Designing a minibinder against late blight resistance protein homolog R1A-3

The starting design was an 87-residue minibinder directed at late blight resistance protein homolog R1A-3 from the Solanaceae, possibly a single domain of it.

Target: MIFSIAGLQSLEYLELRDPDFNHYGEWCLGDITFLKLRELKLVNLGISRWDASEESFPQLETLVIKKPWFLEEIPLSFADIPTLKQIKLIFTPFCRNEYLVASAARIKKEVEENEGRDRIDLIIIEDGLGNIQKL

Starting design: MKSRFIQTDDGILAVSKAKLSDGSFIELTNEFFYNESSGSLRSILKLPRIKGSSLNLEDFREILEVVSEEARIALELFSEMRKKRKQ

Co-folded model of the target and the binder:
Amino acid sequence: MIFSIAGLQSLEYLELRDPDFNHYGEWCLGDITFLKLRELKLVNLGISRWDASEESFPQLETLVIKKPWFLEEIPLSFADIPTLKQIKLIFTPFCRNEYLVASAARIKKEVEENEGRDRIDLIIIEDGLGNIQKL
Amino acid sequence: MKSRFIQTDDGILAVSKAKLSDGSFIELTNEFFYNESSGSLRSILKLPRIKGSSLNLEDFREILEVVSEEARIALELFSEMRKKRKQ
Repeated sequence: MIFSIAGLQSLEYLELRDPDFNHYGEWCLGDITFLKLRELKLVNLGISRWDASEESFPQLETLVIKKPWFLEEIPLSFADIPTLKQIKLIFTPFCRNEYLVASAARIKKEVEENEGRDRIDLIIIEDGLGNIQKL
Repeated sequence: MKSRFIQTDDGILAVSKAKLSDGSFIELTNEFFYNESSGSLRSILKLPRIKGSSLNLEDFREILEVVSEEARIALELFSEMRKKRKQ
């Protein structure tokens, strides 16, 4: 049985913010679906893992992760989201995470290998330093 | 669901309570913006301080159910605001 929350089907943009630096552990989306969501932004979020499928965000175009204190991996299932075209990682000088960068790069590479084209822009920004890196 | 809706300069602010699996209540702050040209709804959700535990799947579902009802109400409120502008 696929669980779908009808009001969430209206959202095209969702930003989740954690102003208090909580440590949430693992977030599992299960069968929750954001049918129309085009952009998901996670800001200052204290999760260490999240579990999602390509069915969680079937129309997602942009993933933004800003100030990811503990997260080291984006679910590889994001490579199966046909509309995904941008992953943007925004770090402060004190929170650069090479594992998360490698995870995002793996998703980009997986898409290129599976589809024969490089459709995902991986953008890395070090907020407060003015640095922009496109991979 | 116990919610307050406040019109802001740019949108609608919803403040709601959600009941977690341990029986405690948390307060959610969620700001909605509506683009009339595209018909798109945007949400900025501030997650609450959680003492001690990570959110489990049941807790996340409860939070998203609250957000879902807030979104439904916000769309109605945006529609009413549009009608008043045309009067």

All structures and binding changes here came from a computational model of the interface, and none was measured.

The binder's fourth strand paired with the target's backbone from E12 to R17. The following loop wrapped around target Y24, and the binder's first helix lay across a largely hydrophobic patch including target I5, L8, W27, I32 and F34. Each step was compared with the baseline, the best design up to that point.

Step 1. The outcome of R42T was a predicted loss of binding. On the pairing strand, threonine packed against target Y13 as arginine had, while binder L41 lost touch with target S10. These small changes did not clearly explain the result, and R42 stayed.

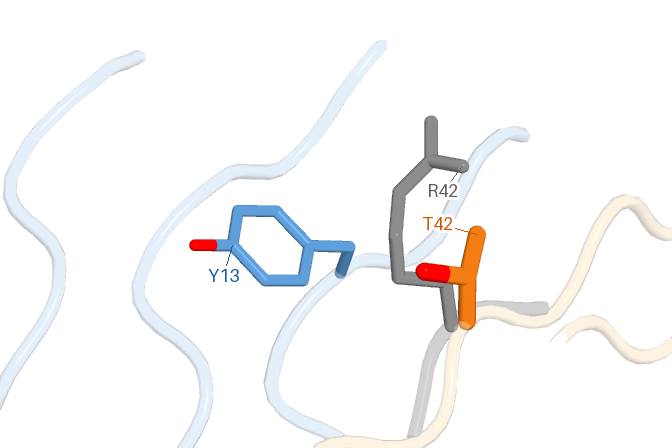
R42T beside target Y13, with the old side chain in gray, the new one in orange and target residues in blue. Dashes in these pictures mark polar contacts in a single prediction; a bond that most other predictions lack is treated as absent in the text.

Step 2. The E65M variant was predicted to bind more strongly than the baseline. The helix glutamate had only grazed target I5, whereas methionine packed against F3, I5 and I32. A flexible, nonpolar chain probably suited this greasy surface better than a carboxylate. Binder S68 also gained a hydrogen bond to the backbone of target L8. E65M entered the baseline.

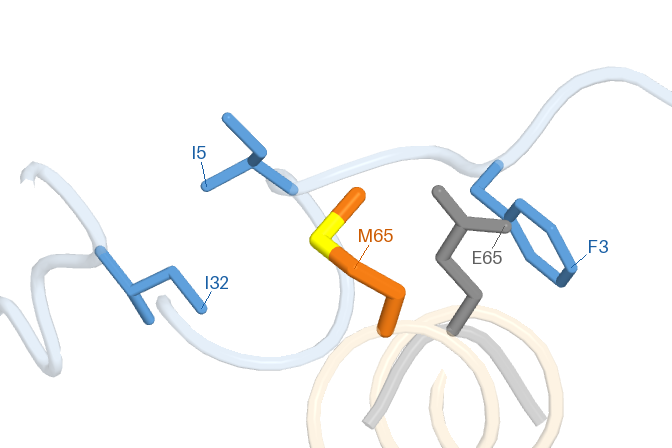
E65M with target F3, I5 and I32.

Step 3. With S40L present, the binder's modelled hold tightened. Serine, on the pairing strand, had touched only target E12; leucine also reached S10 and K36, plausibly covering the carbon portions of these polar side chains. Binder N35 and S38 gained hydrogen bonds to E12, although S68 lost its bond to target L8 and binder F60 left target Y24. S40L was kept.

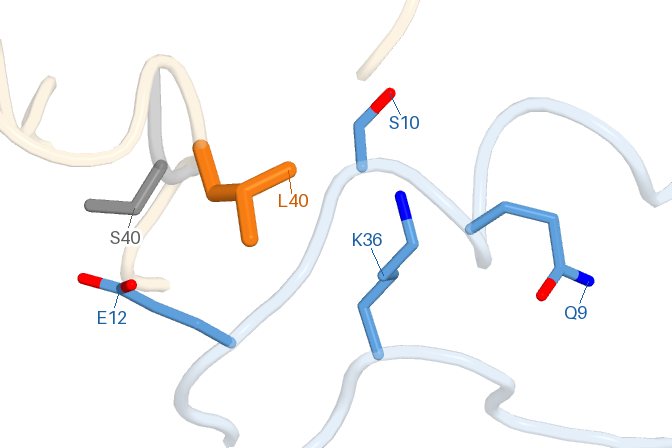
S40L with target S10, E12 and K36.

Step 4. In this binder, S68D/A71V did not appreciably alter predicted binding. On the helix, aspartate hydrogen-bonded to the backbone of target G7 and L8, where serine had used S4 and G7. Valine packed on target G7 and L11, which alanine had barely reached, but binder L41 lost its packing on S10 and L11. Gains and losses may have cancelled, and neither replacement was kept.

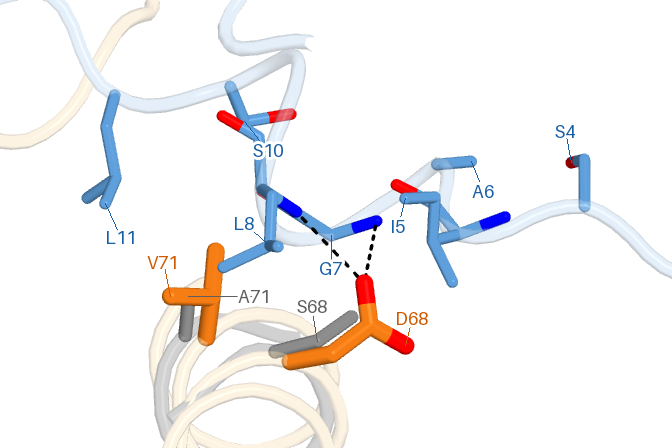
S68D/A71V with target S4, G7, L8 and L11.

Step 5. The prediction for L57S/V67L placed it above the baseline. L57, on the helix, had rested on target C28; serine instead hydrogen-bonded to the backbone of E26 and C28, and its own main chain bonded to E26. At 67, valine had touched only target L8, while the longer leucine reached L11 and L14 too. Either the polar anchoring or the fuller hydrophobic packing could have been responsible, and both replacements were carried forward.

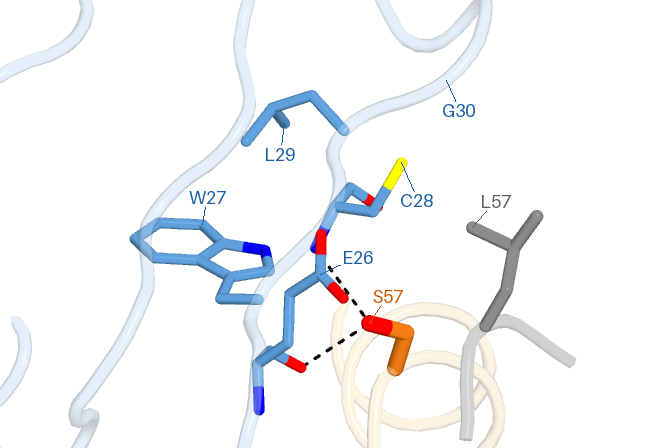
L57S with target E26, W27 and C28.

Step 6. L41H brought a large predicted loss of binding. Leucine had packed on target S10 and L11 and paired with the backbone of S10 and E12. Histidine gave all this up for a backbone bond to Y13, and binder N35 and L40 lost contact with E12. The polar ring probably fitted poorly here and displaced this end of the strand. L41 stayed.

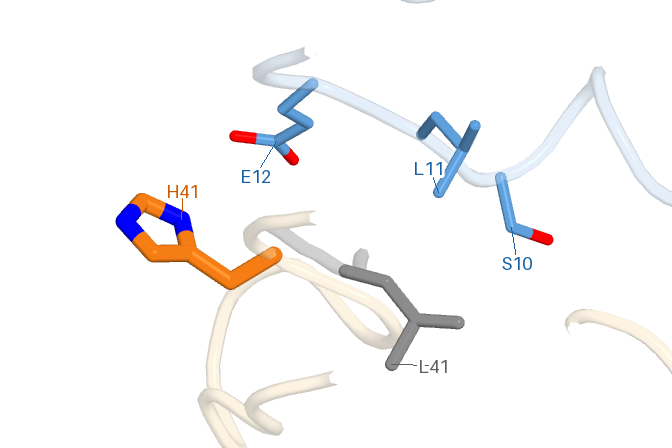
L41H with target S10, L11 and E12.

Step 7. The N35A variant was computed to bind on par with the baseline. Asparagine, on the third strand, had hydrogen-bonded to target E12, which alanine scarcely touched. That bond appeared dispensable, perhaps because water could replace it or because binder R42 now packed on E12. The baseline was unchanged.

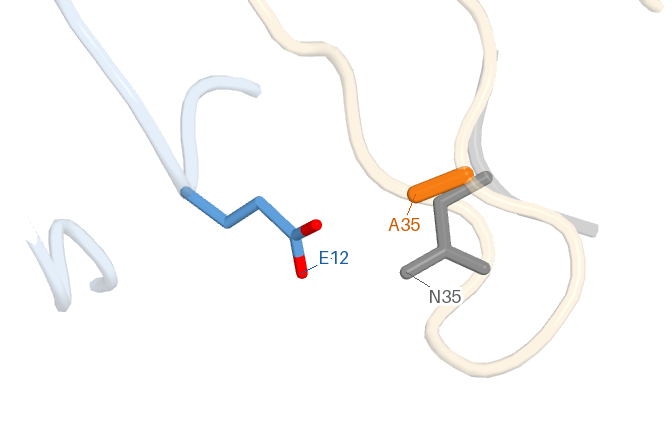
N35A beside target E12.

Step 8. With L41I/I44V, the modelled hold remained steady. Isoleucine preserved leucine's backbone pairing and its packing on target S10 and L11, while valine lay on target E15 and R17 as I44 had. Both are β-branched, nonpolar residues that suit a strand, which may explain the tolerance. Neither was adopted.

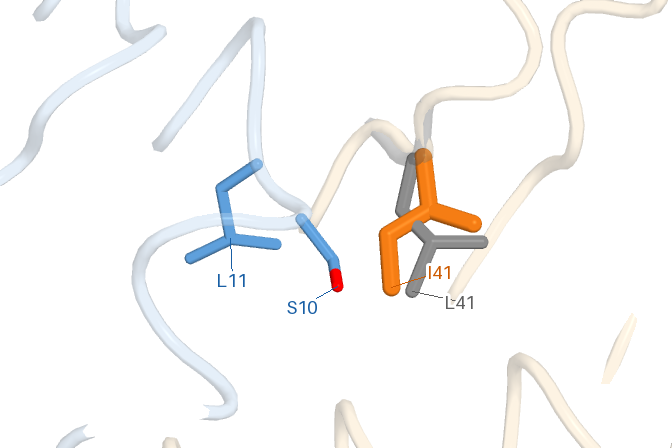
L41I with target S10 and L11.

Step 9. L55I did not noticeably change predicted binding. Both isomers packed from the loop onto target Y24, suggesting that the ring accepted either shape of aliphatic partner. L55 remained.

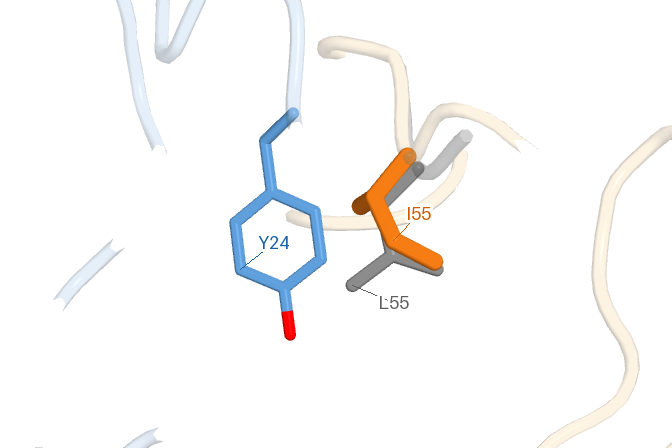
L55I beside target Y24.

Step 10. The prediction for P48A/S68I put it far below the baseline. The backbone of loop residue P48 had hydrogen-bonded to target N22, and S68 to the backbone of target S4, I5 and G7. The variant could not be placed reliably on the target, so its contacts were unknown. Losing proline may have loosened the loop, or isoleucine may have crowded backbone groups that its side chain could not bond to. The effects could not be separated, and both replacements were dropped.

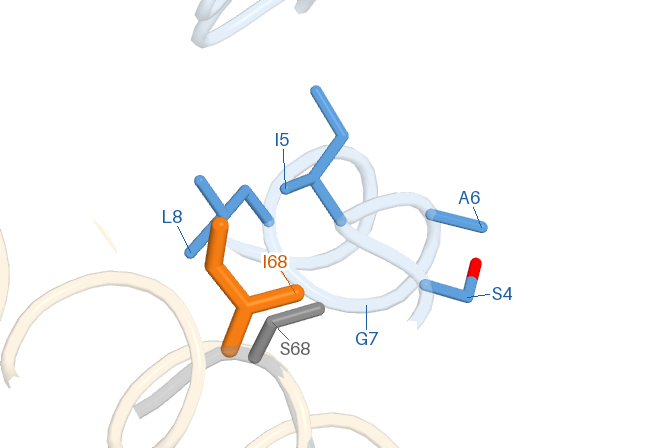
S68I, laid onto the earlier design's pose, with target S4, I5, G7 and L8.

Step 11. The outcome of F32M was no real change in predicted binding. Phenylalanine, on the third strand, had only brushed target L11, and methionine made no consistent contact. The position seemed peripheral, and F32 stayed.

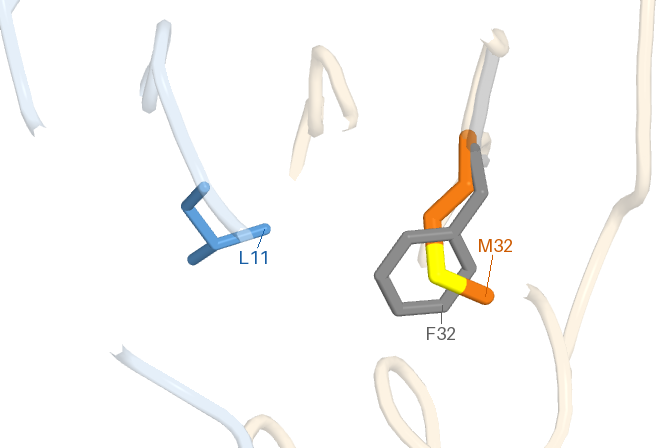
F32M near target L11.

Step 12. Binding of the L47M variant was modelled as comparable to the baseline's. Methionine kept this loop position's backbone bond to target R17 and its packing on D18 and Y24, and added packing on target L16, R17 and L45. The wider reach brought no evident benefit, possibly because ordering a flexible chain has a cost. L47 was retained.

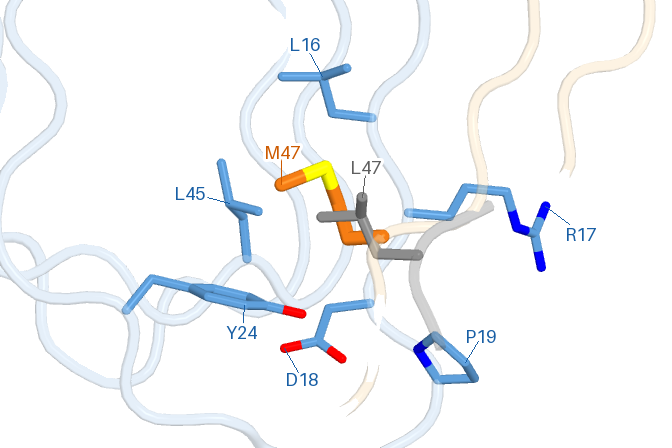
L47M with target L16, R17, D18, Y24 and L45.

Step 13. With S38K in place, the predicted hold stayed much the same. The loop serine had hydrogen-bonded to target E12; lysine lost that bond and sat near the like-charged target R38. Surrounding water may have softened both changes. The replacement was not kept.

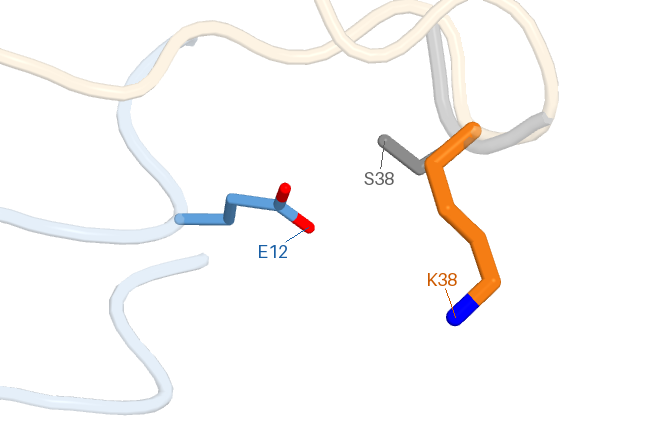
S38K near target E12.

Step 14. R42E left predicted binding essentially unaltered. Glutamate packed on target Y13 as arginine had, despite lying near the negative E12. Positive charge therefore seemed unnecessary. Set beside step 1, this hinted that a longer chain unbranched at the β-carbon mattered more, though the baselines differed. R42 stayed.

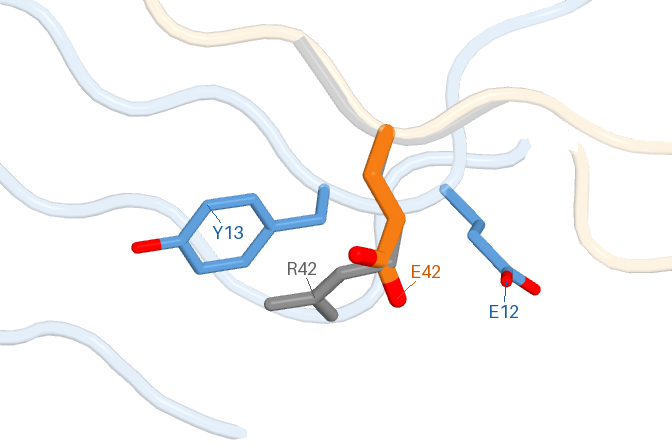
R42E with target E12 and Y13.

Step 15. S57T came out level with the baseline in the prediction. Threonine packed on target C28 but lost serine's hydrogen bonds to the backbone of E26 and C28. Those bonds thus looked inessential, which suggested, without proving it, that V67L had contributed in step 5. S57 remained.

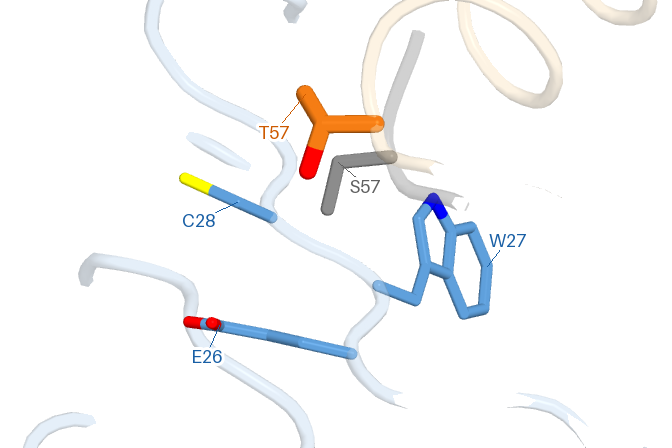
S57T with target E26 and C28.

Step 16. L64I produced no real change in computed binding. On the helix, isoleucine still packed against target I32 and F34 but exchanged W27 for L8, apparently an even trade within the hydrophobic patch. L64 stayed.

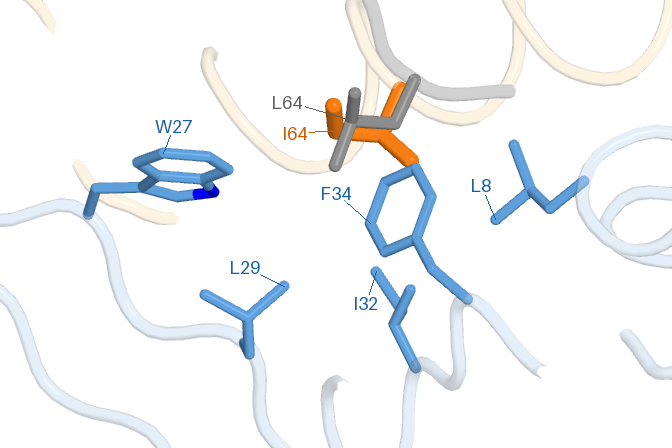
L64I with target L8, W27, I32 and F34.

Step 17. The S54Y variant was predicted to bind about as well as the baseline. The loop serine had touched target Y24, and tyrosine extended to G25 as well. Binder I50 meanwhile lost its packing on Y24, so the ring may merely have replaced an existing contact. S54 was retained.

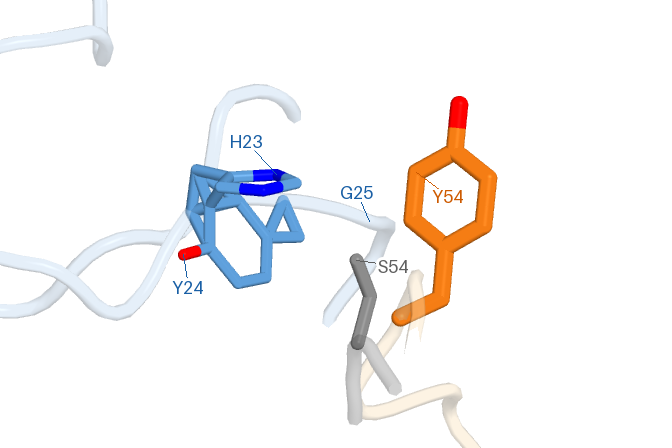
S54Y with target Y24 and G25.

The best design overall was the one from step 5, carrying S40L/L57S/E65M/V67L. It was predicted to bind far better than the starting design, with a confidently modelled interface.

Final design: MKSRFIQTDDGILAVSKAKLSDGSFIELTNEFFYNESSGLLRSILKLPRIKGSSLNSEDFREILMVLSEEARIALELFSEMRKKRKQ

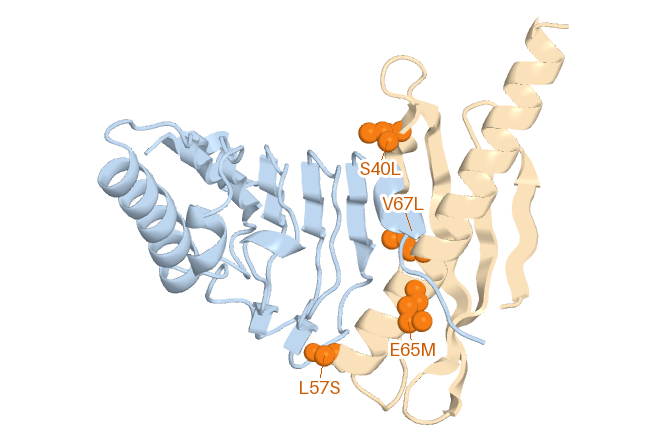
The whole final complex, with the target in pale blue, the binder in pale orange and the side chains that differ from the start as orange spheres.

For this target, the predictions favored a binder strand, residues 40 to 46, paired along target S10 to R17. Leucine did better than serine at binder position 40, and 41 suited an aliphatic side chain, leucine or isoleucine, against target S10 and L11. The binder's loop held target N22 through backbone bonds from P48 and I50, and surrounded Y24 with nonpolar side chains at 47, 50 and 55.

On the binder's helix, the predictions favored hydrophobic coverage: F60 and L64 over target W27, methionine at 65 toward F3, and leucine at 67 against L8, L11 and L14. Binder R61 formed a salt bridge with target D31, serine or threonine served at 57, and a small hydrogen-bonding side chain at 68 fitted the target's backbone near G7.

The replacements to avoid, on these predictions, were L41H and the P48A/S68I pair above all, and also R42T. Individual hydrogen bonds from binder 35 or 38 to target E12 mattered little, and extra contacts at 47 or 54 brought no predicted gain.